Antibody Fv design against a GIY-YIG nuclease family protein

Target, from an Acetobacteraceae bacterium (possibly one domain of the protein): MPSSGMGRYYPLTNEEISQAVKVTRPGAYALGHINKGSAFCVDYIGRSDADLADCLKKHAEAKQYPYFKFMCLKSAKAAFEKECNLYHDFKPDGNDKHPEDSKGNTKEKCPRCPKI

Starting Fv: VH: QVQLQQSDAELVKPGASVKISCKASGYDFTGYKLHWVKQKPEQGLEWIGYILLYYDILKYNEKFKGKATLTADKSSSTAYMQLNSLTSEDSAVYFCKMGKLHYWGQGTTLTVSS VL: DIVMTQSQKFMSTSLGNRVSVTCKASQNIYKRLAWFQQKPGQSPKTLIYSASTRASGVPDRFTGSGSGTDFTLTINNVQSEDLAEYFCQQQAPFPRTFGGGTKLEIK

Here is the predicted structure of the unmutated complex.
């Protein structure tokens, strides 16, 4: 069972996001649900290159997922790398494709993809 | 634009195998999940599985484990589905599709006839 | 597996009318549901994803609603080209599962 390394989960609501994510920073996040054993199950992996709270609030408005975990990170690069690691670890059902960086790059910048 | 071009209709005998192809163009073929779906008139649609080629990730509907084998070739941007030990219950139209929302192939009709 | 039920297999209507196609999930899938249109002899086409978001190029007269277990596709001002079969699909866990379909006939 992979670990996200992101701590506790929170209800995915604007109020909970504002209370939990108090700074304007890049970060990675997992969206998911709680199983019958009260464990967080990852359904979707994403990141924000600048304002993690704003990104999470857009997901809260979409009402696709009930809960989230997050980690603020020092840069957009760190957020992309964490997003990639989480994507490879969880292979989440909700993600259609591999993460891309802000310039649309995929495999060259991912720490987990084979290099050519 | 995105296109998924499937191989032609097949007429085969019970017990044989068949390999259906899906050639992709207009997107990063290896970076998206490519799904296969079976359609029978009276039984509707069933999801078979997906391949995500670059990472060698495969996922199968348990009902199709042992029946279907999903592969792909990066150099030709072509996904394949092999169906084994064919019976009349395998007669259907088979679709490939990109991701969960976007493009469907035109379908490949498989007729298994004795 | 999540069972998706479309209780109406056939619906008949007249041009300009409003029809509603329903879909019920056997467990909570939140808003992770898509609607597809399949015209005779064609592959399916995505109409709605995430329960209520129209796909690109889909007319405004198609709207999706619902969450949890009960979902509805509403077609306003039915046109002759809406003659098709309509399927829901849950996009929550694998295996992805589909409803049995609803065939819309136009008088």
């Amino acid at each position: 069972m992979p670990s996200s390394g992101m701590g506790r989960y929170y209800p995915l609501t604007n109020e909970e996001i504002s209370q939990a994510v108090k700074v304007t920073r890049p970060g990675a996040y997992a969206l998911g649900h709680i199983n019958k054993g009260s464990a967080f199950c990852v359904d979707y992996i994403g990141r924000s290159d600048a304002d993690l709270a704003d990104c999470l609030k857009k997901h809260a408005e979409a009402k696709q997922y009930p809960y989230f975990k997050f980690m603020c990170l020092k840069s957009a690069k760190a957020a992309f790398e964490k997003e990639c690691n989480l994507y490879h670890d969880f292979k989440p059902d909700g993600n259609d494709k591999h993460p891309e960086d802000s310039k649309g790059n995929t495999k060259e910048k991912c720490p987990r993809c084979p290099k050519i | 634009q995105v296109q998924l071009q499937q191989s032609d209709a097949e007429l085969v005998k019970p017990g044989a195998s068949v390999k259906i192809s899906c050639k992709a163009s207009g997107y990063d073929f290896t970076g998206y999940k490519l799904h296969w779906v079976k359609q029978k008139p009276e039984q509707g649609l069933e999801w078979i599985g997906y391949i995500l080629l670059y990472y060698d990730i495969l996922k199968y509907n348990e009902k199709f484990k042992g029946k279907a084998t999903l592969t792909a070739d990066k150099s030709s941007s072509t996904a394949y589905m092999q169906l084994n030990s064919l019976t009349s219950e395998d007669s259907a139209v088979y679709f490939c599709k990109m991701g969960k929302l976007h493009y469907w192939g035109q379908g490949t009709t498989l007729t298994v006839s004795s | 597996d999540i069972v998706m039920t479309q209780s109406q297999k056939f619906m008949s209507t007249s041009l300009g009318n409003r029809v509603s196609v329903t879909c019920k999930a056997s467990q909570n899938i939140y808003k992770r549901l898509a609607w597809f249109q399949q015209k005779p002899g064609q592959s399916p086409k995505t109409l709605i994803y995430s329960a209520s978001t129209r796909a690109s190029g889909v007319p405004d007269r198609f709207t999706g609603s619902g969450s949890g277990t009960d979902f509805t596709l509403t077609i306003n001002n039915v046109q002759s080209e809406d003659l098709a079969e309509y399927f829901c699909q849950q996009q929550a866990p694998f295996p992805r599962t589909f409803g049995g379909g609803t065939k819309l006939e136009i008088k």

The site lay mostly on target loops, around Lys63 to Pro66 and Lys91 to His98, with strand residue Asp43 and helical Tyr87 and Lys107 nearby. The light chain mainly faced the first stretch and the heavy chain the second. Numbering runs sequentially along each chain, and residues marked heavy or light belong to the antibody. All structures and binding effects described here were predicted by computation, not measured. Each step was built on and compared with the baseline, the best design up to that point.

Step 1. Light Tyr30Phe removed the hydroxyl from a CDR-L1 ring that rested on target Pro66. Predicted binding was weaker, and the mutation was dropped. The complex could not be modelled with confidence, so the contacts offered no explanation, although the result suggested that the hydroxyl mattered.

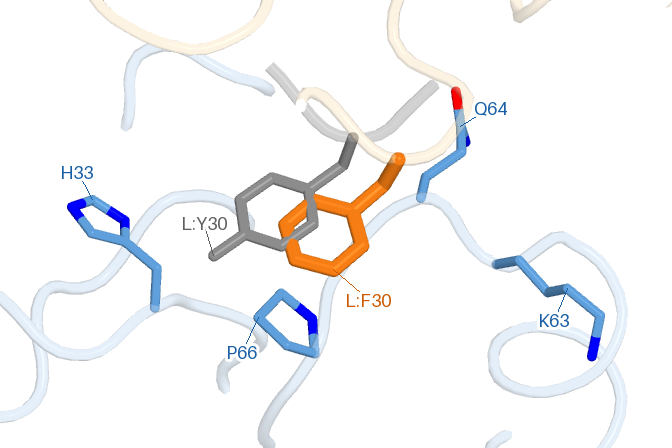
Light Tyr30Phe near target His33, Lys63, Gln64 and Pro66, with the old side chain in gray, the new one in orange and target residues in blue. Dashes in these pictures mark polar contacts in a single prediction; the discussion ignores those that don't recur across predictions.

Step 2. Heavy Ile57Phe + light Ala92Met changed a CDR-H2 residue lying against target Lys91 and a CDR-L3 residue that grazed target Asp93. The pair was strongly favored by the calculation and became the baseline. Heavy Phe57 spread across target Tyr87, His88 and Lys91, while light Met92 reached target His33. Both larger side chains probably buried more surface, but their shares of the gain could not be separated.

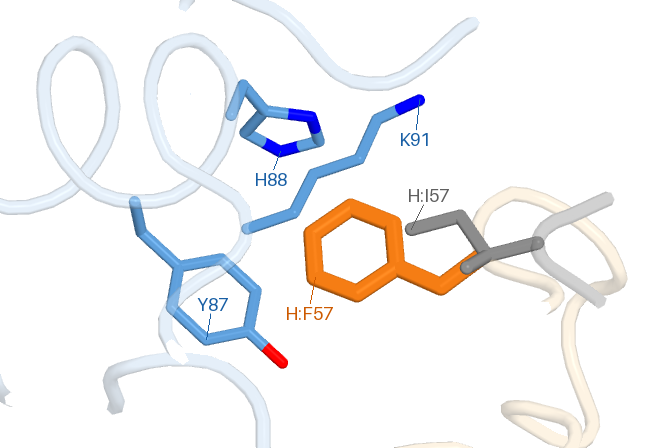
Heavy Ile57Phe beside target Tyr87, His88 and Lys91.

Step 3. Heavy Phe57Ser replaced the ring covering target Tyr87, His88 and Lys91. The variant underperformed in silico, and phenylalanine stayed. Serine made no lasting contact, and a new hydrogen bond from heavy Tyr54 to target His98 did not compensate. A small polar side chain was presumably unable to reach and cover this patch.

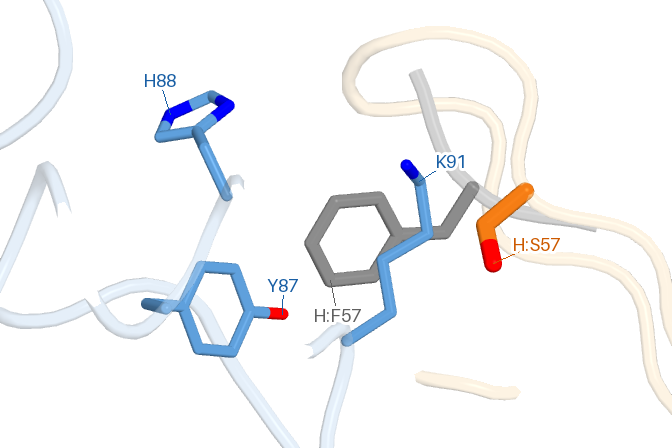
Heavy Phe57Ser with target Tyr87, His88 and Lys91.

Step 4. Light Lys31Arg altered a CDR-L1 residue that leaned on target Lys63. Predicted binding was stronger, and the mutation joined the baseline. Arginine kept that packing and hydrogen-bonded to the backbone of target Ala62, while its own backbone bonded to the target's Lys63 backbone and to Gln64. Ala62 is helical, and the long reach and multiple donors of arginine likely suited an exposed carbonyl at the helix end.

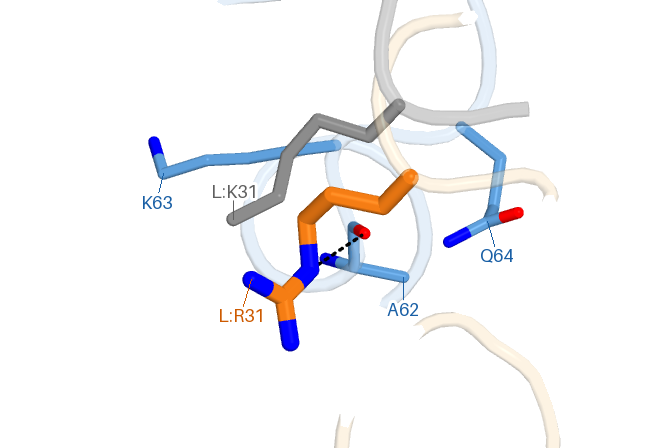
Light Lys31Arg alongside target Ala62, Lys63 and Gln64.

Step 5. Heavy Tyr50Val + heavy Phe57Gly removed two CDR-H2 rings, the first brushing target Asp93 and the second covering target Tyr87, His88 and Lys91. The predicted effect was strongly negative, and the baseline stood. Neither replacement held a contact, and the pose moved. Heavy Tyr55 left target Cys113 for Tyr87 and Lys91, and CDR-H1 lost its hydrogen bonds to target Lys97 and His98. The rings may have helped seat the whole heavy chain.

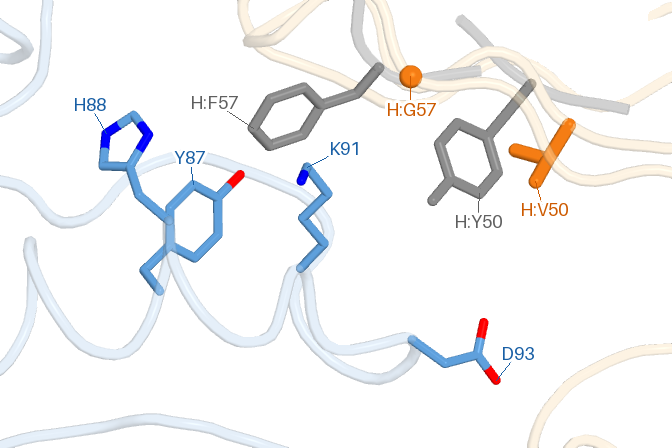
Heavy Tyr50Val + heavy Phe57Gly near target Tyr87, His88, Lys91 and Asp93.

Step 6. Heavy Gly31His + light Phe94Tyr changed a CDR-H1 glycine, bonded backbone to backbone with target His98, and a CDR-L3 ring lying on target Asp93. The calculation disfavored the pair, which was set aside. Heavy His31 packed against and hydrogen-bonded to target Thr106 but lost the His98 bond, while light Tyr94 still lay on Asp93. That trade may have been a poor one, though a cost from the added hydroxyl could not be excluded.

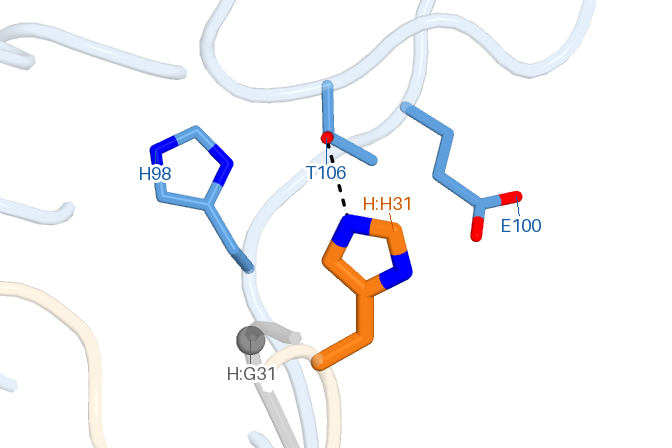
Heavy Gly31His with target His98, Glu100 and Thr106.

Step 7. Heavy Lys100Arg swapped a CDR-H3 residue whose backbone hydrogen-bonded to target Asp96. The mutation was predicted to be harmless but brought no clear gain, so lysine remained. Arginine made the same bond, probably because a main-chain contact depends little on which long, basic side chain is attached.

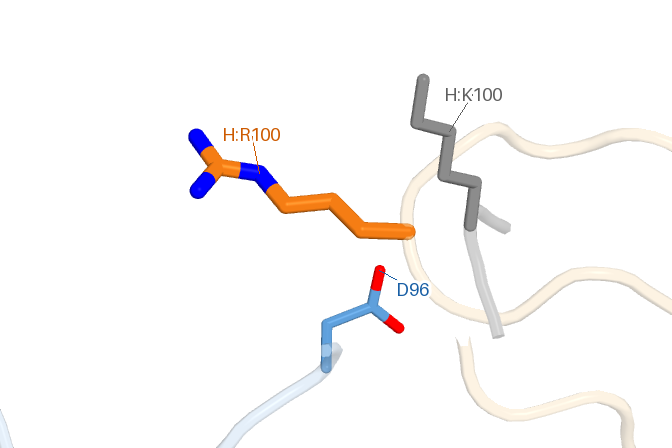
Heavy Lys100Arg next to target Asp96.

Step 8. Heavy Lys33Val + heavy Tyr50Arg replaced a CDR-H1 lysine and the tyrosine brushing target Asp93. The lysine had donated hydrogen bonds to the backbone of target Pro92, Asp93 and Asn95, and paired its own backbone with that of Asp96. Predicted binding was much weaker, and both mutations were discarded. Heavy Val33 engaged only Asp96. Heavy Arg50 formed a salt bridge with Asp93, but heavy Lys59 lost its packing there and heavy Tyr32 its bond to target Lys97. The salt bridge probably could not replace an amine nested among loop carbonyls, although neither mutation was tested alone.

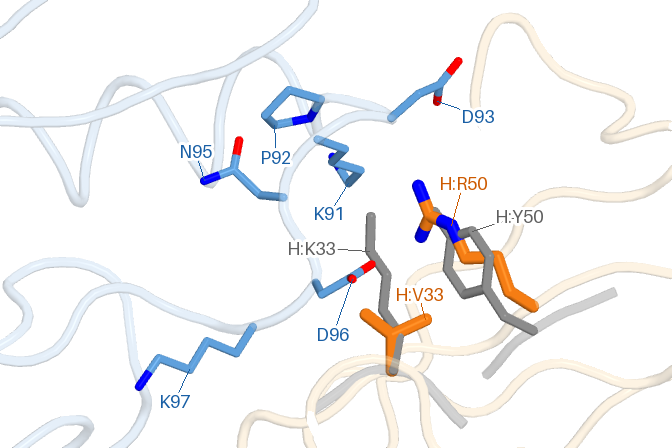
Heavy Lys33Val + heavy Tyr50Arg along target Lys91, Pro92, Asp93, Asn95, Asp96 and Lys97.

Step 9. Light Tyr30Gly + light Arg32Lys changed two CDR-L1 residues. The tyrosine had rested on target Gln64 and Pro66, and the arginine had lain against target Gln64 and Tyr65 while bonding to the Gln64 backbone. This design underperformed badly in silico and was not kept. No reliable pose emerged, leaving the cause uncertain, but the grip on this loop may have needed the ring, the guanidinium or both.

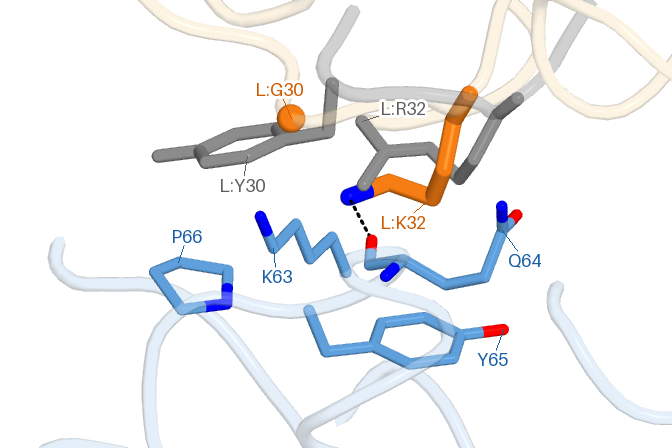
Light Tyr30Gly + light Arg32Lys beside target Lys63, Gln64, Tyr65 and Pro66.

Step 10. Heavy Phe57Trp + light Arg31Ile enlarged the ring on target Tyr87, His88 and Lys91 and replaced the arginine bonded along target Ala62 to Gln64. The predicted effect was negative, so the baseline was unchanged. Heavy Trp57 covered the same patch, whereas light Ile31 touched Lys63 and Gln64 without hydrogen bonds. The pose shifted, adding contacts that included a salt bridge from light Arg32 to target Asp43, but breaking CDR-H1 bonds to target Asp96, Lys97 and His98. Either the lost arginine or the bulkier ring could have been responsible.

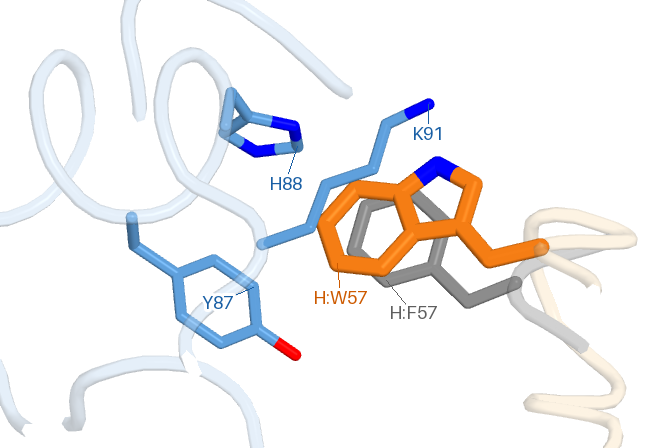
Heavy Phe57Trp against target Tyr87, His88 and Lys91.

Step 11. Heavy Gly99Glu + light Tyr30Leu altered a CDR-H3 glycine at the edge of target Asp96 and the tyrosine on target Gln64 and Pro66. The pair was predicted to be very harmful and was dropped. Heavy Glu99 hardly engaged Asp96, and light Leu30 settled on target Tyr65 and Pro66. Hydrogen bonds from heavy Tyr32, heavy Lys100 and light Arg32 to the target disappeared. An acid beside Asp96 may have been repelled, and leucine may have fitted the other loop less well than tyrosine.

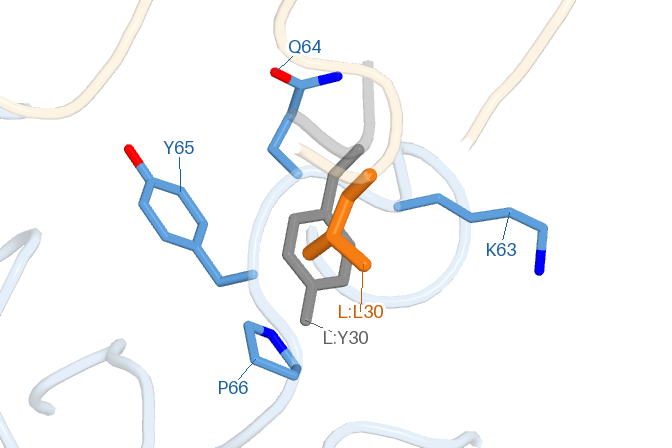
Light Tyr30Leu near target Lys63, Gln64, Tyr65 and Pro66.

Step 12. Heavy Phe57Glu put an acid in place of the ring on target Tyr87, His88 and Lys91. It was disfavored by the calculation, and phenylalanine was retained. Glutamate only skimmed Tyr87 and Lys91, forming no salt bridge, while heavy Lys59 lost target Asp93 and heavy Lys100 lost its bond to target Asp96. As with serine, the patch seemed to prefer broad nonpolar cover, despite its lysine.

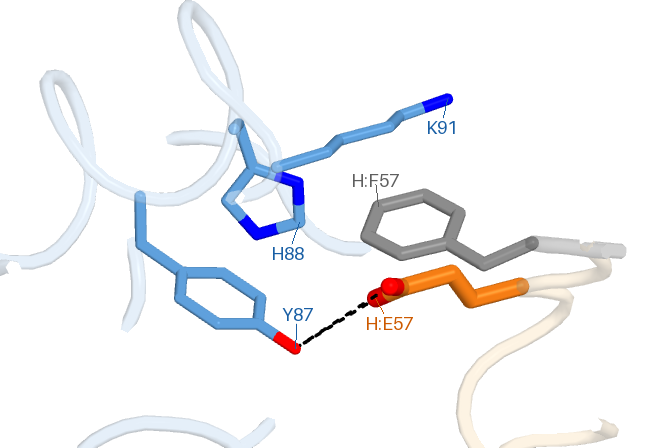
Heavy Phe57Glu facing target Tyr87, His88 and Lys91.

Step 13. Heavy Gly31Leu + heavy Tyr55Glu changed the glycine bonded to the target His98 backbone and a CDR-H2 ring lying on target His88 and Cys113. The variant outperformed the baseline in silico and replaced it. Heavy Leu31 preserved the backbone bond and packed against target His98, Thr106 and Lys107. Lys107 also gained a salt bridge from heavy Asp28 and a hydrogen bond from heavy Thr30, while heavy Glu55 had no stable partner. The closer CDR-H1 fit was the likely benefit, though neither mutation was isolated.

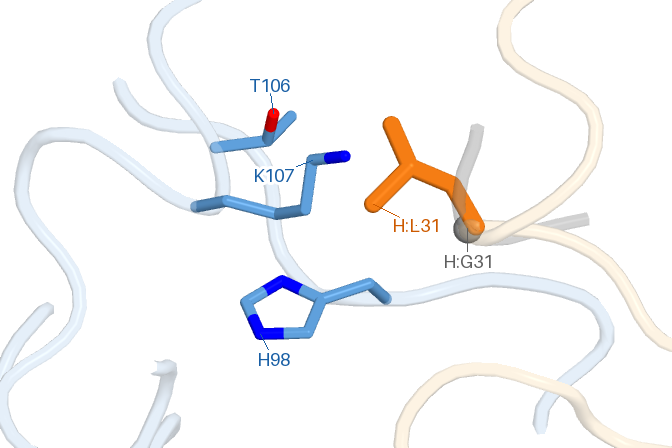
Heavy Gly31Leu among target His98, Thr106 and Lys107.

Step 14. Heavy Glu55Ile + light Arg31Asn replaced the unengaged glutamate and the arginine bonded to the backbone of target Ala62 and Lys63. Predicted binding became far weaker, and neither was carried forward. Heavy Ile55 packed on target Tyr87, His88 and Lys91, and heavy Tyr54 reached target Cys113, but light Asn31 merely rested on target Gln64. Heavy Asp28 lost its salt bridge, and heavy Leu31 its packing on target His98 and Lys107. The added CDR-H2 packing apparently could not offset losses at both ends of the site.

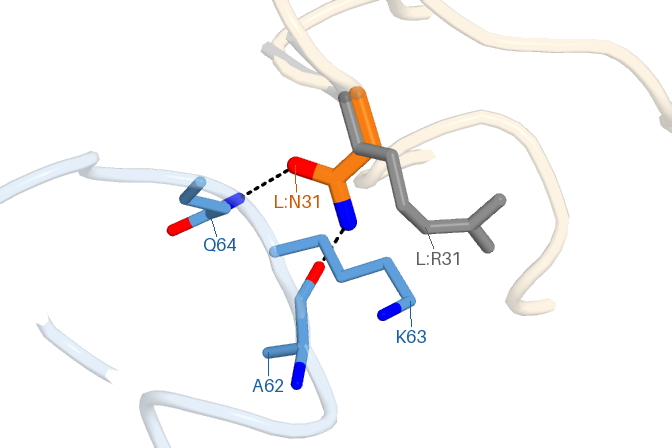
Light Arg31Asn with target Ala62, Lys63 and Gln64.

Step 15. Heavy Leu31Ile + heavy Tyr32Ser changed the leucine against target His98, Thr106 and Lys107 and the ring on target Lys97. The predicted effect was negative, and the baseline held. Heavy Ile31 kept only the backbone bond, heavy Ser32 scarcely reached target Asp96 and Lys97, and heavy Thr30 released Lys107. Heavy Tyr54 and Glu55 picked up target Cys113 and His88, respectively. Branching nearer the backbone and losing the ring may each have loosened CDR-H1.

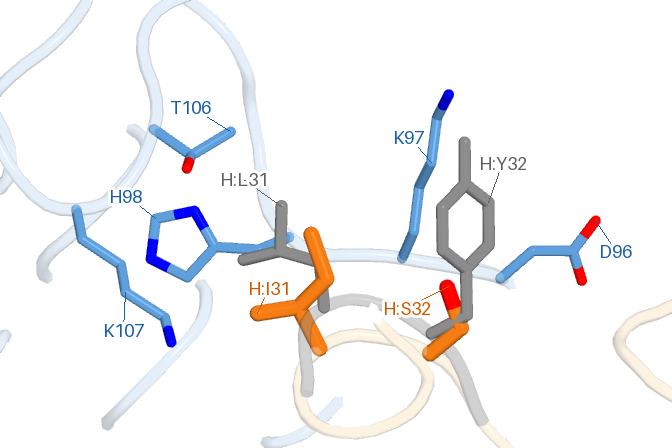
Heavy Leu31Ile + heavy Tyr32Ser beside target Asp96, Lys97, His98, Thr106 and Lys107.

The best design came from step 13 and carried heavy Gly31Leu + heavy Tyr55Glu + heavy Ile57Phe + light Lys31Arg + light Ala92Met. Its predicted binding was much stronger than that of the starting Fv, and its interface was modelled confidently. In this model, heavy Phe57 packed only on target Lys91, and light Met92 lay against target Asp43 and Asp93.

Final Fv: VH: QVQLQQSDAELVKPGASVKISCKASGYDFTLYKLHWVKQKPEQGLEWIGYILLYEDFLKYNEKFKGKATLTADKSSSTAYMQLNSLTSEDSAVYFCKMGKLHYWGQGTTLTVSS VL: DIVMTQSQKFMSTSLGNRVSVTCKASQNIYRRLAWFQQKPGQSPKTLIYSASTRASGVPDRFTGSGSGTDFTLTINNVQSEDLAEYFCQQQMPFPRTFGGGTKLEIK

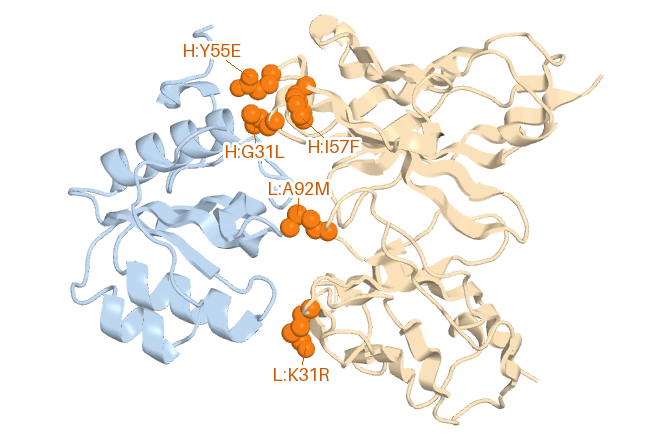
The final complex, with the target in pale blue, the antibody in pale orange and side chains that differ from the start as orange spheres.

Overall, the predictions favored a binder that hydrogen-bonded to the backbone of both target loops and packed beside those bonds. At target Ala62 to Pro66, that meant tyrosine at light 30 and arginine at light 31, each supported by a single mutation, with light Arg32 alongside. At target Pro92 to Asp96, it meant the amine of heavy Lys33, with heavy Lys59, light Met92 and light Phe94 around Asp93, and either lysine or arginine at heavy 100. The patch around target Lys91 favored phenylalanine at heavy 57 over a small or acidic residue. At target Lys97, His98, Thr106 and Lys107, the preferred arrangement combined the heavy Tyr32 ring, leucine at heavy 31, and polar partners at heavy 28 and 30.

The calculations argued against replacing light Tyr30 and, on the less direct evidence of paired mutations, against shortening light Arg31 or heavy Lys33, replacing heavy Tyr50, or placing an acid at heavy 99. New salt bridges or extra packing did not rescue predicted binding in designs that gave up hydrogen bonds to the target backbone.